Engineer: The target is a DUF3261 domain-containing protein from Pseudomonadaceae.

Target sequence: MIRCWPLLLALLLGACSHQAPLPEAAPALDWPLQLHVLRQQDDQRQDWLLVVQREDGALRWSLLDPLGIPRARQRLVQQDWQNDGLLPPNPEARELFAALLFALTPTEELAQRYPSVRWTADDKARQLFDNGQPRWRVAYRAPLDFDLVAADGLHYRVTALPAHERGATP

Starting minibinder: MKYEIVKLFKKIKDDLYLSIFILPPFEDEKYYIVWIDLLKKEGDDYEPLGMDSFWATKKEYKKLKKLVEKLKKEQ

In silico complex, binder last:
Amino acid sequence: MIRCWPLLLALLLGACSHQAPLPEAAPALDWPLQLHVLRQQDDQRQDWLLVVQREDGALRWSLLDPLGIPRARQRLVQQDWQNDGLLPPNPEARELFAALLFALTPTEELAQRYPSVRWTADDKARQLFDNGQPRWRVAYRAPLDFDLVAADGLHYRVTALPAHERGATP
Amino acid sequence: MKYEIVKLFKKIKDDLYLSIFILPPFEDEKYYIVWIDLLKKEGDDYEPLGMDSFWATKKEYKKLKKLVEKLKKEQ
Repeated sequence: MIRCWPLLLALLLGACSHQAPLPEAAPALDWPLQLHVLRQQDDQRQDWLLVVQREDGALRWSLLDPLGIPRARQRLVQQDWQNDGLLPPNPEARELFAALLFALTPTEELAQRYPSVRWTADDKARQLFDNGQPRWRVAYRAPLDFDLVAADGLHYRVTALPAHERGATP
Repeated sequence: MKYEIVKLFKKIKDDLYLSIFILPPFEDEKYYIVWIDLLKKEGDDYEPLGMDSFWATKKEYKKLKKLVEKLKKEQ
């Protein structure tokens, strides 16, 4: 009745290959980032606030709903996701955060940050390929204003929020 | 009328593949977002040879959608 244990092990290894690609090192960006994420799937839409902070060699990701209730909290430490606080793992959030790292990486850094995956990029758009198929598509209006399409047609519109502390005015 | 993603992945000849992905506009926006890729099959993987993306008018979208539907039926 039961198949060989090696067959079960092979299935587990195949499941691990579903991990979202991560860059070799975090891009050098103006932390913290405060982003509005508009999520649309079919006829359903959701608005989220995403805050990304650098803390002691890690990136701390906080995804909040419009009421300020956390939907995901994760830390990224050396390409390893870790839960941050009491929330359970959120696979969609981890996929989104990985895709955002790809979308936010300056074009000139992509080859260094993503040496083991195939991608295309210009000043208007990017795609990352996994197993020969597009996994993420990005269309830019500006570096911090873009549309991101993930698996199963899950669509995110990402824009930087006005930040008072961003005060770049001289 | 409704939220609809139009996509195609089709062999065009030999080892060349065409990928089209069309994203509808949000709400009252008027432009569709289009990605078009030319891919070369290499073993079990695909190498992107080129990518183009652009915003399409509704008129252009209707033409592209009809083309995609025709190409799907010509399997």

Analyst: All structures and binding outcomes here are computed, with no affinity measurements behind them.

Engineer: The first mutant changes the binder with Tyr3→Asn, Ser19→Tyr and Asp45→His. Tyr3 rests on target Gln40 and Asp42, Ser19 grazes Arg137, and Asp45 forms a salt bridge with Arg118.

Analyst: Predicted binding is much weaker, with no reliable pose. Losing the ring or the salt bridge could contribute.

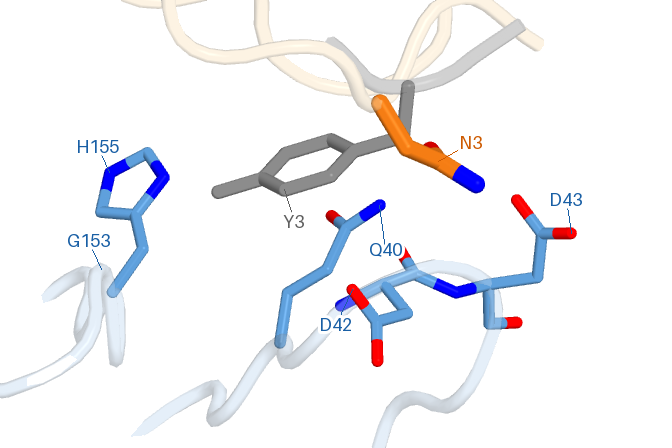
Tyr3→Asn, overlaid on the earlier pose near Gln40 and Asp42, with the old side chain gray, the new orange and target residues blue. In every panel, a dashed line is a polar contact in that particular model; the description keeps to bonds found in a majority of the models.

Engineer: What about Ile5→His, Leu23→Gln and Phe26→Asp? Ile5 touches target Gly153, Leu23 covers Val149 and His155, and Phe26 lies against Leu38, Gln40, His155 and Arg157.

Analyst: They are expected to reduce affinity sharply. Placement becomes uncertain, perhaps because polar groups replace hydrophobic packing.

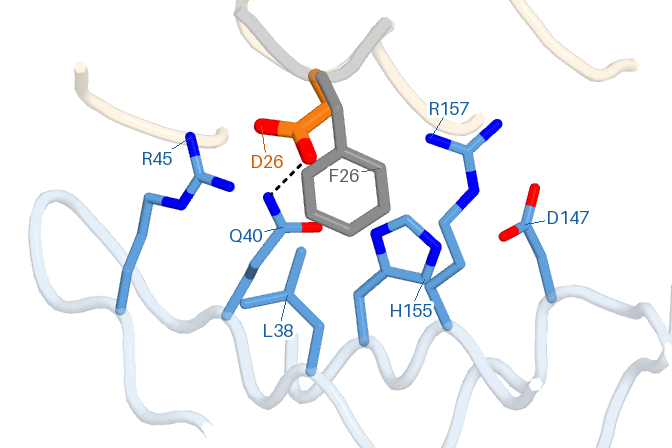
Phe26→Asp near target Leu38, Gln40, His155 and Arg157.

Engineer: And Phe26→Glu with Asp45→Pro, changing that same ring and the partner of target Arg118?

Analyst: The pair is expected to hurt badly, and no dependable pose emerges. Glutamate may suit that patch poorly, while proline cannot form a salt bridge.

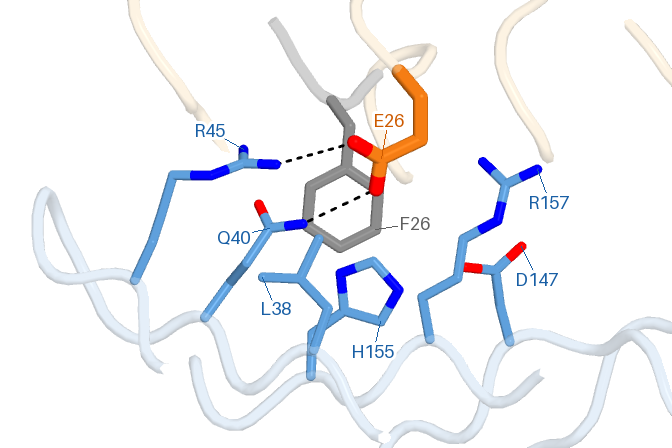
Phe26→Glu near target Leu38, His155 and Arg157.

Engineer: Next come Phe21→Leu and Glu29→Leu. Phe21 sits on target Arg137 and Val149; Glu29 pairs with Arg157.

Analyst: Predicted binding falls steeply, leaving the pose unresolved. Either the aromatic face or the charge pair could be missed.

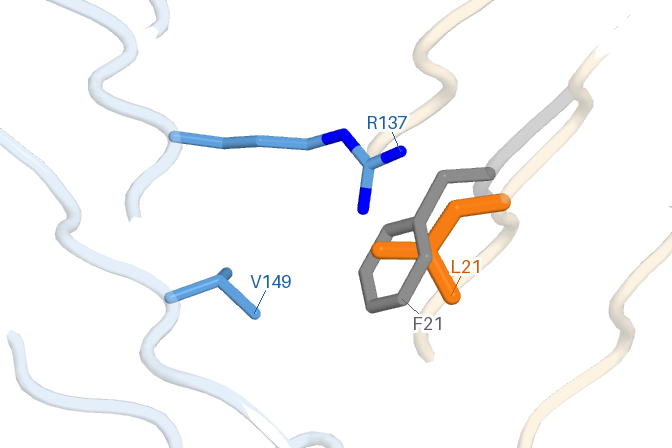
Phe21→Leu beside target Arg137 and Val149.

Engineer: How do Phe9→Leu and Phe26→Leu fare? Phe9 only brushes target Gln133, while Phe26 covers the Leu38 patch.

Analyst: They are expected to enhance affinity, so this becomes the incumbent. Leu26 keeps the ring's partners, Leu9 has no stable contact, and binder Tyr3 gains a hydrogen bond to target His155. Position 26 apparently needs no aromatic ring.

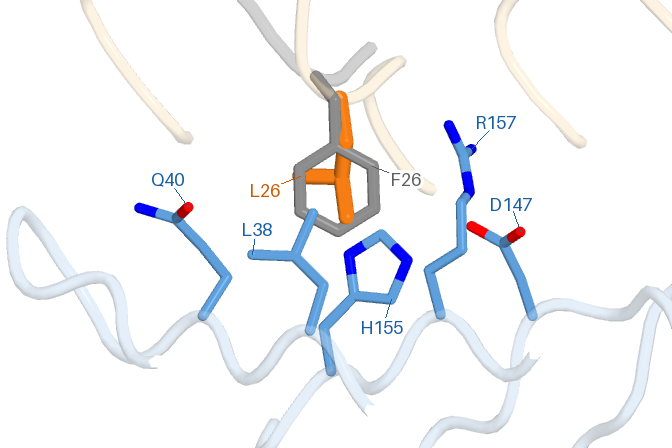
Phe26→Leu among target Leu38, Gln40, His155 and Arg157.

Engineer: From there, consider Phe21→Asp, Trp35→Tyr and Asp45→Tyr. Phe21 covers target Arg137 and Val149, Trp35 spans Gln127 and Arg137 through Ala139, and Asp45 hydrogen-bonds to Gly132's backbone.

Analyst: Predicted binding is far weaker, without a trustworthy pose. Shrinking the central aromatic surface is a plausible cause.

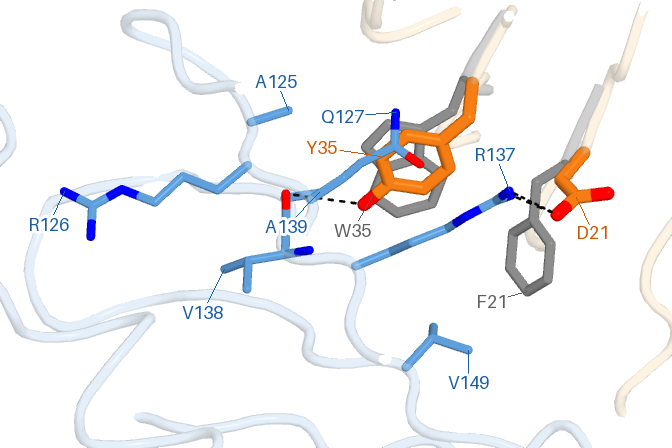
Trp35→Tyr and Phe21→Asp near target Gln127, Arg137 and Val149.

Engineer: What of Leu9→Phe, Asp37→Asn and Tyr46→Phe? Leu9 has no steady partner, Asp37 hydrogen-bonds to target Gln127, and Tyr46 leans on Gly132 and Gln133.

Analyst: These are expected to hurt greatly. No convincing pose remains, and the earlier contacts don't explain why.

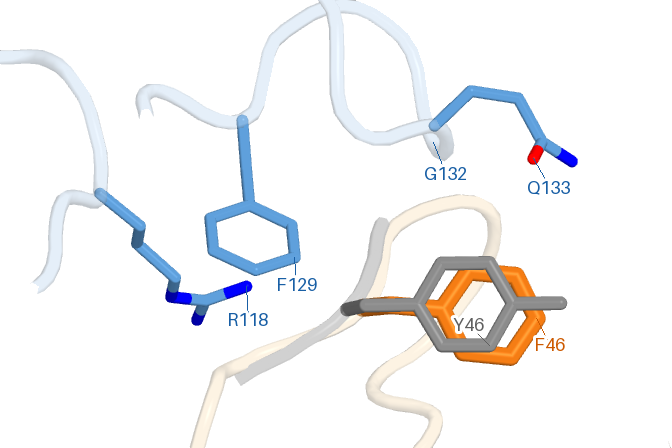
Tyr46→Phe, overlaid on the earlier pose near target Gly132 and Gln133.

Engineer: Then Ile5→Leu, Leu23→Ile and Asp44→Asn? Ile5 meets target Gly153, Leu23 meets Val149 and His155, and Asp44 skims Asn131 and Gly132.

Analyst: Predicted binding is weaker. Each keeps its partners, but binder Glu27 leaves target Leu38, and binder Tyr46 leaves Gln133. Altered branching may subtly shift the fit.

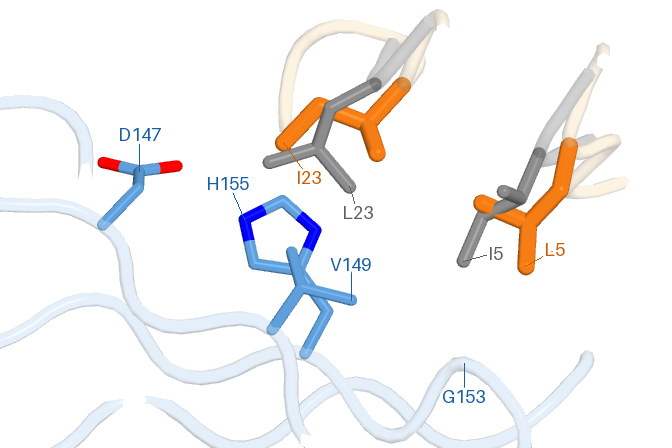
Leu23→Ile and Ile5→Leu beside target Val149, Gly153 and His155.

Engineer: Take Glu29→Lys, Ile33→Phe and Ser53→Leu. Glu29 pairs with target Arg157, Ile33 contacts Ala139 and Asp147, and Ser53's backbone hydrogen-bonds to Lys124.

Analyst: A large drop in affinity is expected, with no settled pose. Lysine may repel Arg157, and phenylalanine may crowd its site.

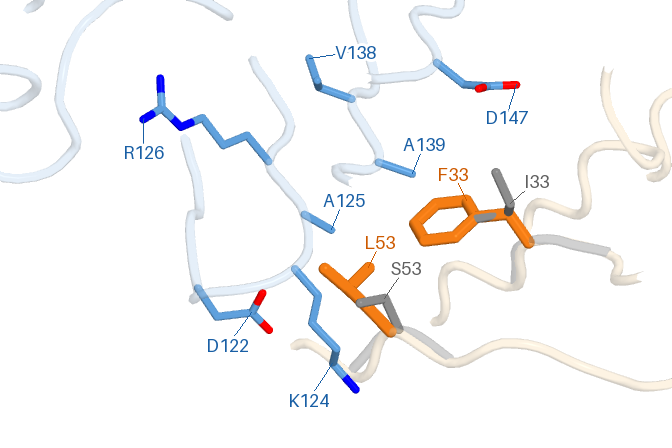
Ser53→Leu and Ile33→Phe, overlaid on the earlier pose near target Lys124, Ala139 and Asp147.

Engineer: And Leu23→Trp, Pro48→Tyr and Phe54→Leu? Leu23 sits on target Val149 and His155, Pro48 on Thr120 and Phe129, and Phe54 has no regular contact.

Analyst: They are expected to reduce affinity. Trp23 trades His155 for Arg137, Ala139 and Asp147, while Tyr48 leaves Thr120 and reaches Pro134. Binder Trp35 loses target Ala139, so the added bulk may displace existing packing.

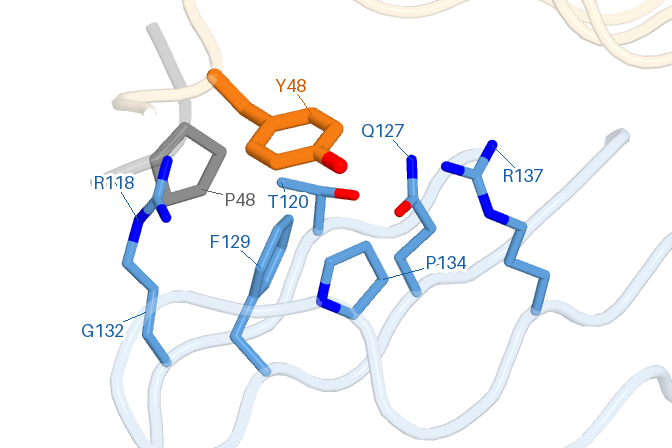
Pro48→Tyr near target Thr120, Phe129 and Pro134.

Engineer: How about Tyr3→Arg, Leu9→Phe and Ser19→Asp? Tyr3 contacts target Gln40, Asp42 and His155, Leu9 lacks a partner, and Ser19 grazes Arg137.

Analyst: Predicted binding is much stronger, making this the incumbent. Asp19 forms a salt bridge with Arg137, Arg3 keeps the His155 hydrogen bond, and Phe9 stays disengaged. Binder Trp35 also hydrogen-bonds to target Val138's backbone. The new charge pair plausibly helps, though it isn't isolated.

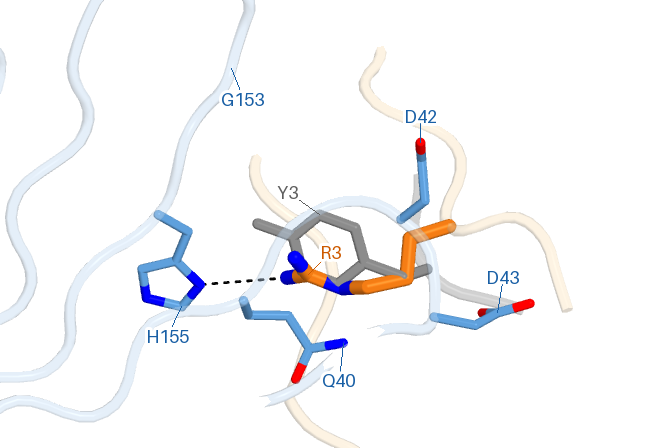
Tyr3→Arg near target Gln40, Asp42 and His155.

Engineer: Now Leu26→Asp and Trp55→Phe. Leu26 lies on target Gln40, His155 and Arg157, and Trp55 on Tyr140.

Analyst: They are expected to hurt considerably. Asp26 hydrogen-bonds to Gln40 and pairs with target Arg45, which binder Glu27 loses; Phe55 shifts to Arg141. Swapping salt bridges probably cannot repay the lost packing.

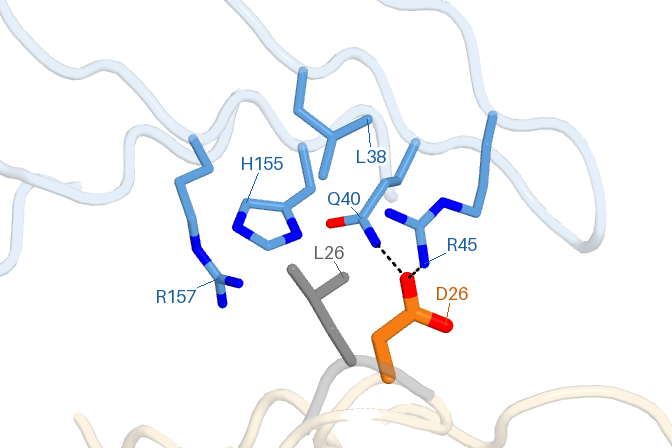
Leu26→Asp near target Gln40, Arg45 and His155.

Engineer: What about Arg3→Lys and Asp52→Asn? Arg3 touches target Gln40 and hydrogen-bonds to His155; Asp52 pairs with Lys124.

Analyst: Predicted binding weakens greatly, and the pose is uncertain. Lysine may not reproduce arginine's hydrogen bonding, though Asn52 also removes a charge.

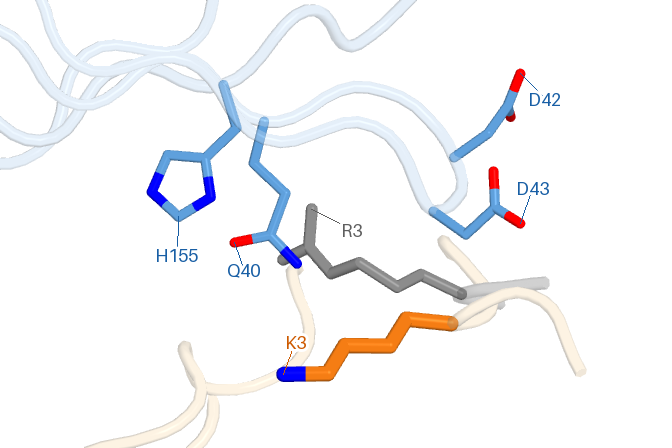
Arg3→Lys near target Gln40 and His155.

Engineer: Suppose Leu26→Asp comes with Asp37→Asn and Tyr46→Phe. The old residues contact the target's His155 patch, Gln127 and Gly132, respectively.

Analyst: That is expected to reduce affinity markedly. Asn37 and Phe46 keep those contacts, but Asp26 turns to target Arg45, and binder Arg3 loses Gln40 and His155. The damage seems centered on that patch.

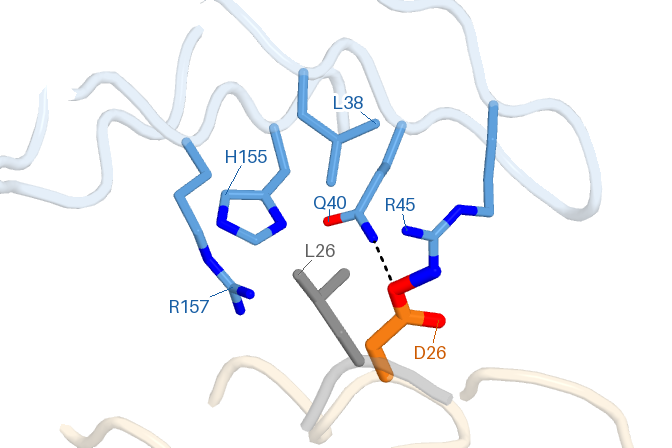
Leu26→Asp beside target Arg45, His155 and Arg157.

Engineer: And Leu26→Asp with Tyr46→Phe and Trp55→Phe, where the incumbent touches that patch, target Gly132 and Tyr140?

Analyst: Predicted binding is weaker. Asp26 again pairs with target Arg45, binder Arg3 loses its hold, and Phe55 only skims Tyr140 and Arg141. The contacts don't explain the milder penalty.

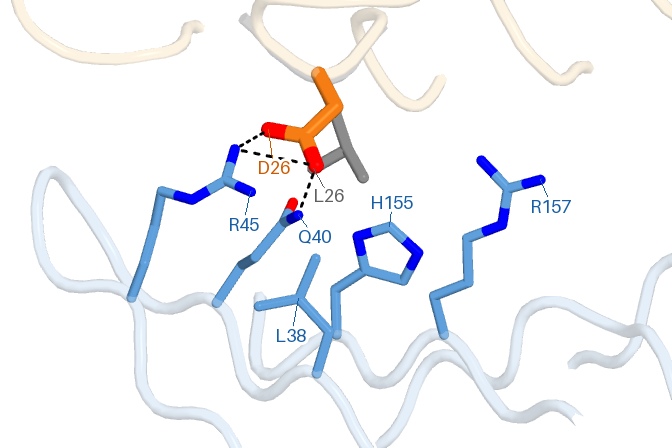
Leu26→Asp with target Gln40, Arg45 and Arg157.

Engineer: Next are Met51→Thr and Ser53→His. Met51 stretches across target Thr120, Ala121 and Ala125 through Gln127; Ser53's backbone bonds to Lys124.

Analyst: They are expected to hurt substantially. Thr51 reaches only Thr120, His53 rests against Lys124 and Ala125, and binder Trp35 loses target Val138. Threonine is probably too short here.

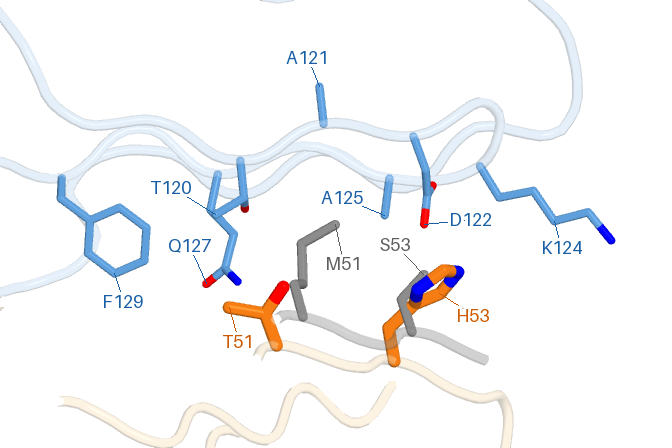
Met51→Thr and Ser53→His near target Thr120, Lys124 and Ala125.

Engineer: What of Asp14→Gly, Asp37→Asn and Asp52→Ile? Asp14 has no lasting contact, Asp37 hydrogen-bonds to target Gln127, and Asp52 pairs with Lys124.

Analyst: These are expected to help, giving a new incumbent. Asn37 keeps its hydrogen bond, while Gly14 and Ile52 have no steady partners. The Lys124 salt bridge appears dispensable, but the contacts don't explain the gain.

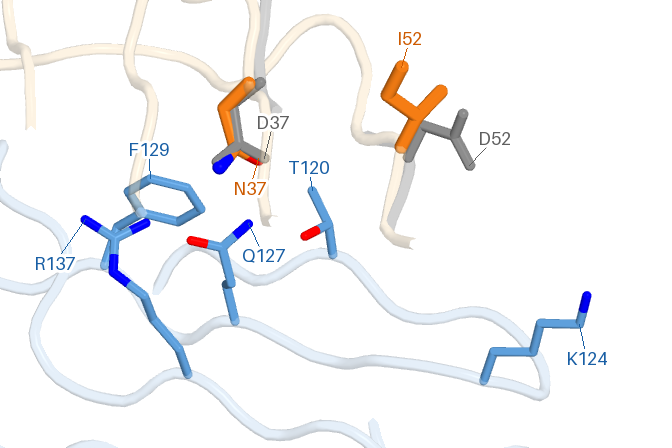
Asp37→Asn and Asp52→Ile near target Gln127 and Lys124.

Engineer: And Asp19→Asn with Asp45→Asn? Asp19 pairs with target Arg137; Asp45 pairs with Arg118 and bonds to Gly132's backbone.

Analyst: Predicted binding is far weaker, with no credible pose. The shapes hardly change, suggesting that at least one of these charges matters.

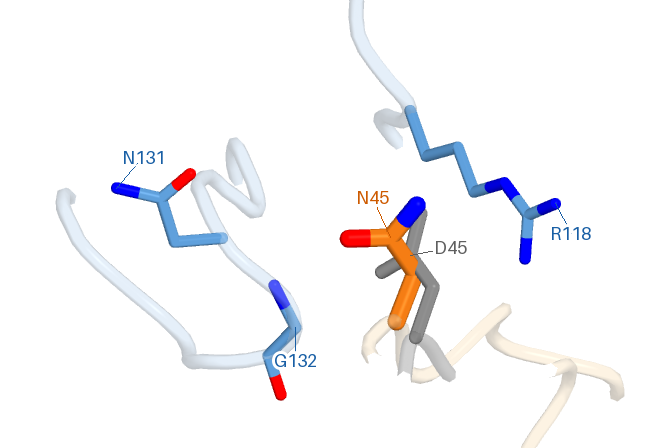
Asp45→Asn, overlaid on the earlier pose near target Arg118 and Gly132.

Engineer: Which design is best overall?

Analyst: The incumbent, carrying Tyr3→Arg, Asp14→Gly, Ser19→Asp, Phe26→Leu, Asp37→Asn and Asp52→Ile. Its modelled interface is confident, and its predicted binding is much stronger than the start's.

Final sequence: MKREIVKLFKKIKGDLYLDIFILPPLEDEKYYIVWINLLKKEGDDYEPLGMISFWATKKEYKKLKKLVEKLKKEQ

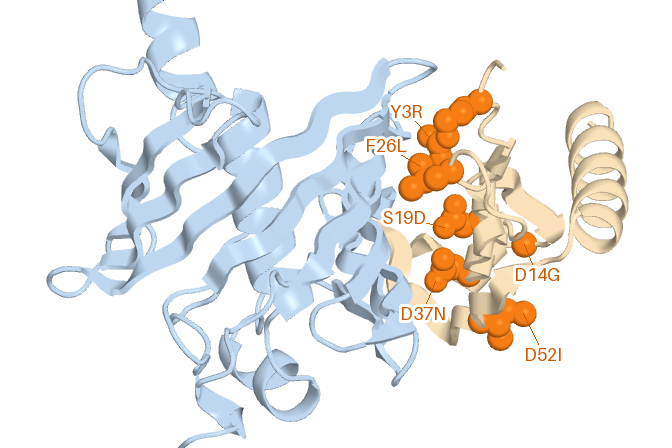
The final complex, target pale blue and binder pale orange, with side chains that differ from the start as orange spheres.

Engineer: So what does this target want?

Analyst: The predictions favor hydrophobic side chains across its strands: binder Phe21 and Trp35 over target Arg137 and Val149, Leu23 and Leu26 around His155, Ile33 on Ala139, and a long Met51 reaching from Thr120 to Gln127. They also favor acids at binder positions 19, 29 and 45, facing target Arg137, Arg157 and Arg118, with Arg3 hydrogen-bonding to His155 and Asn37 to Gln127.

They disfavor acids at binder position 26, extra bulk at 23, 33 and 48, smaller residues at 21, 35 and 51, and losing the acids that face those arginines. Since the mutations came in groups, each single-position preference remains an inference.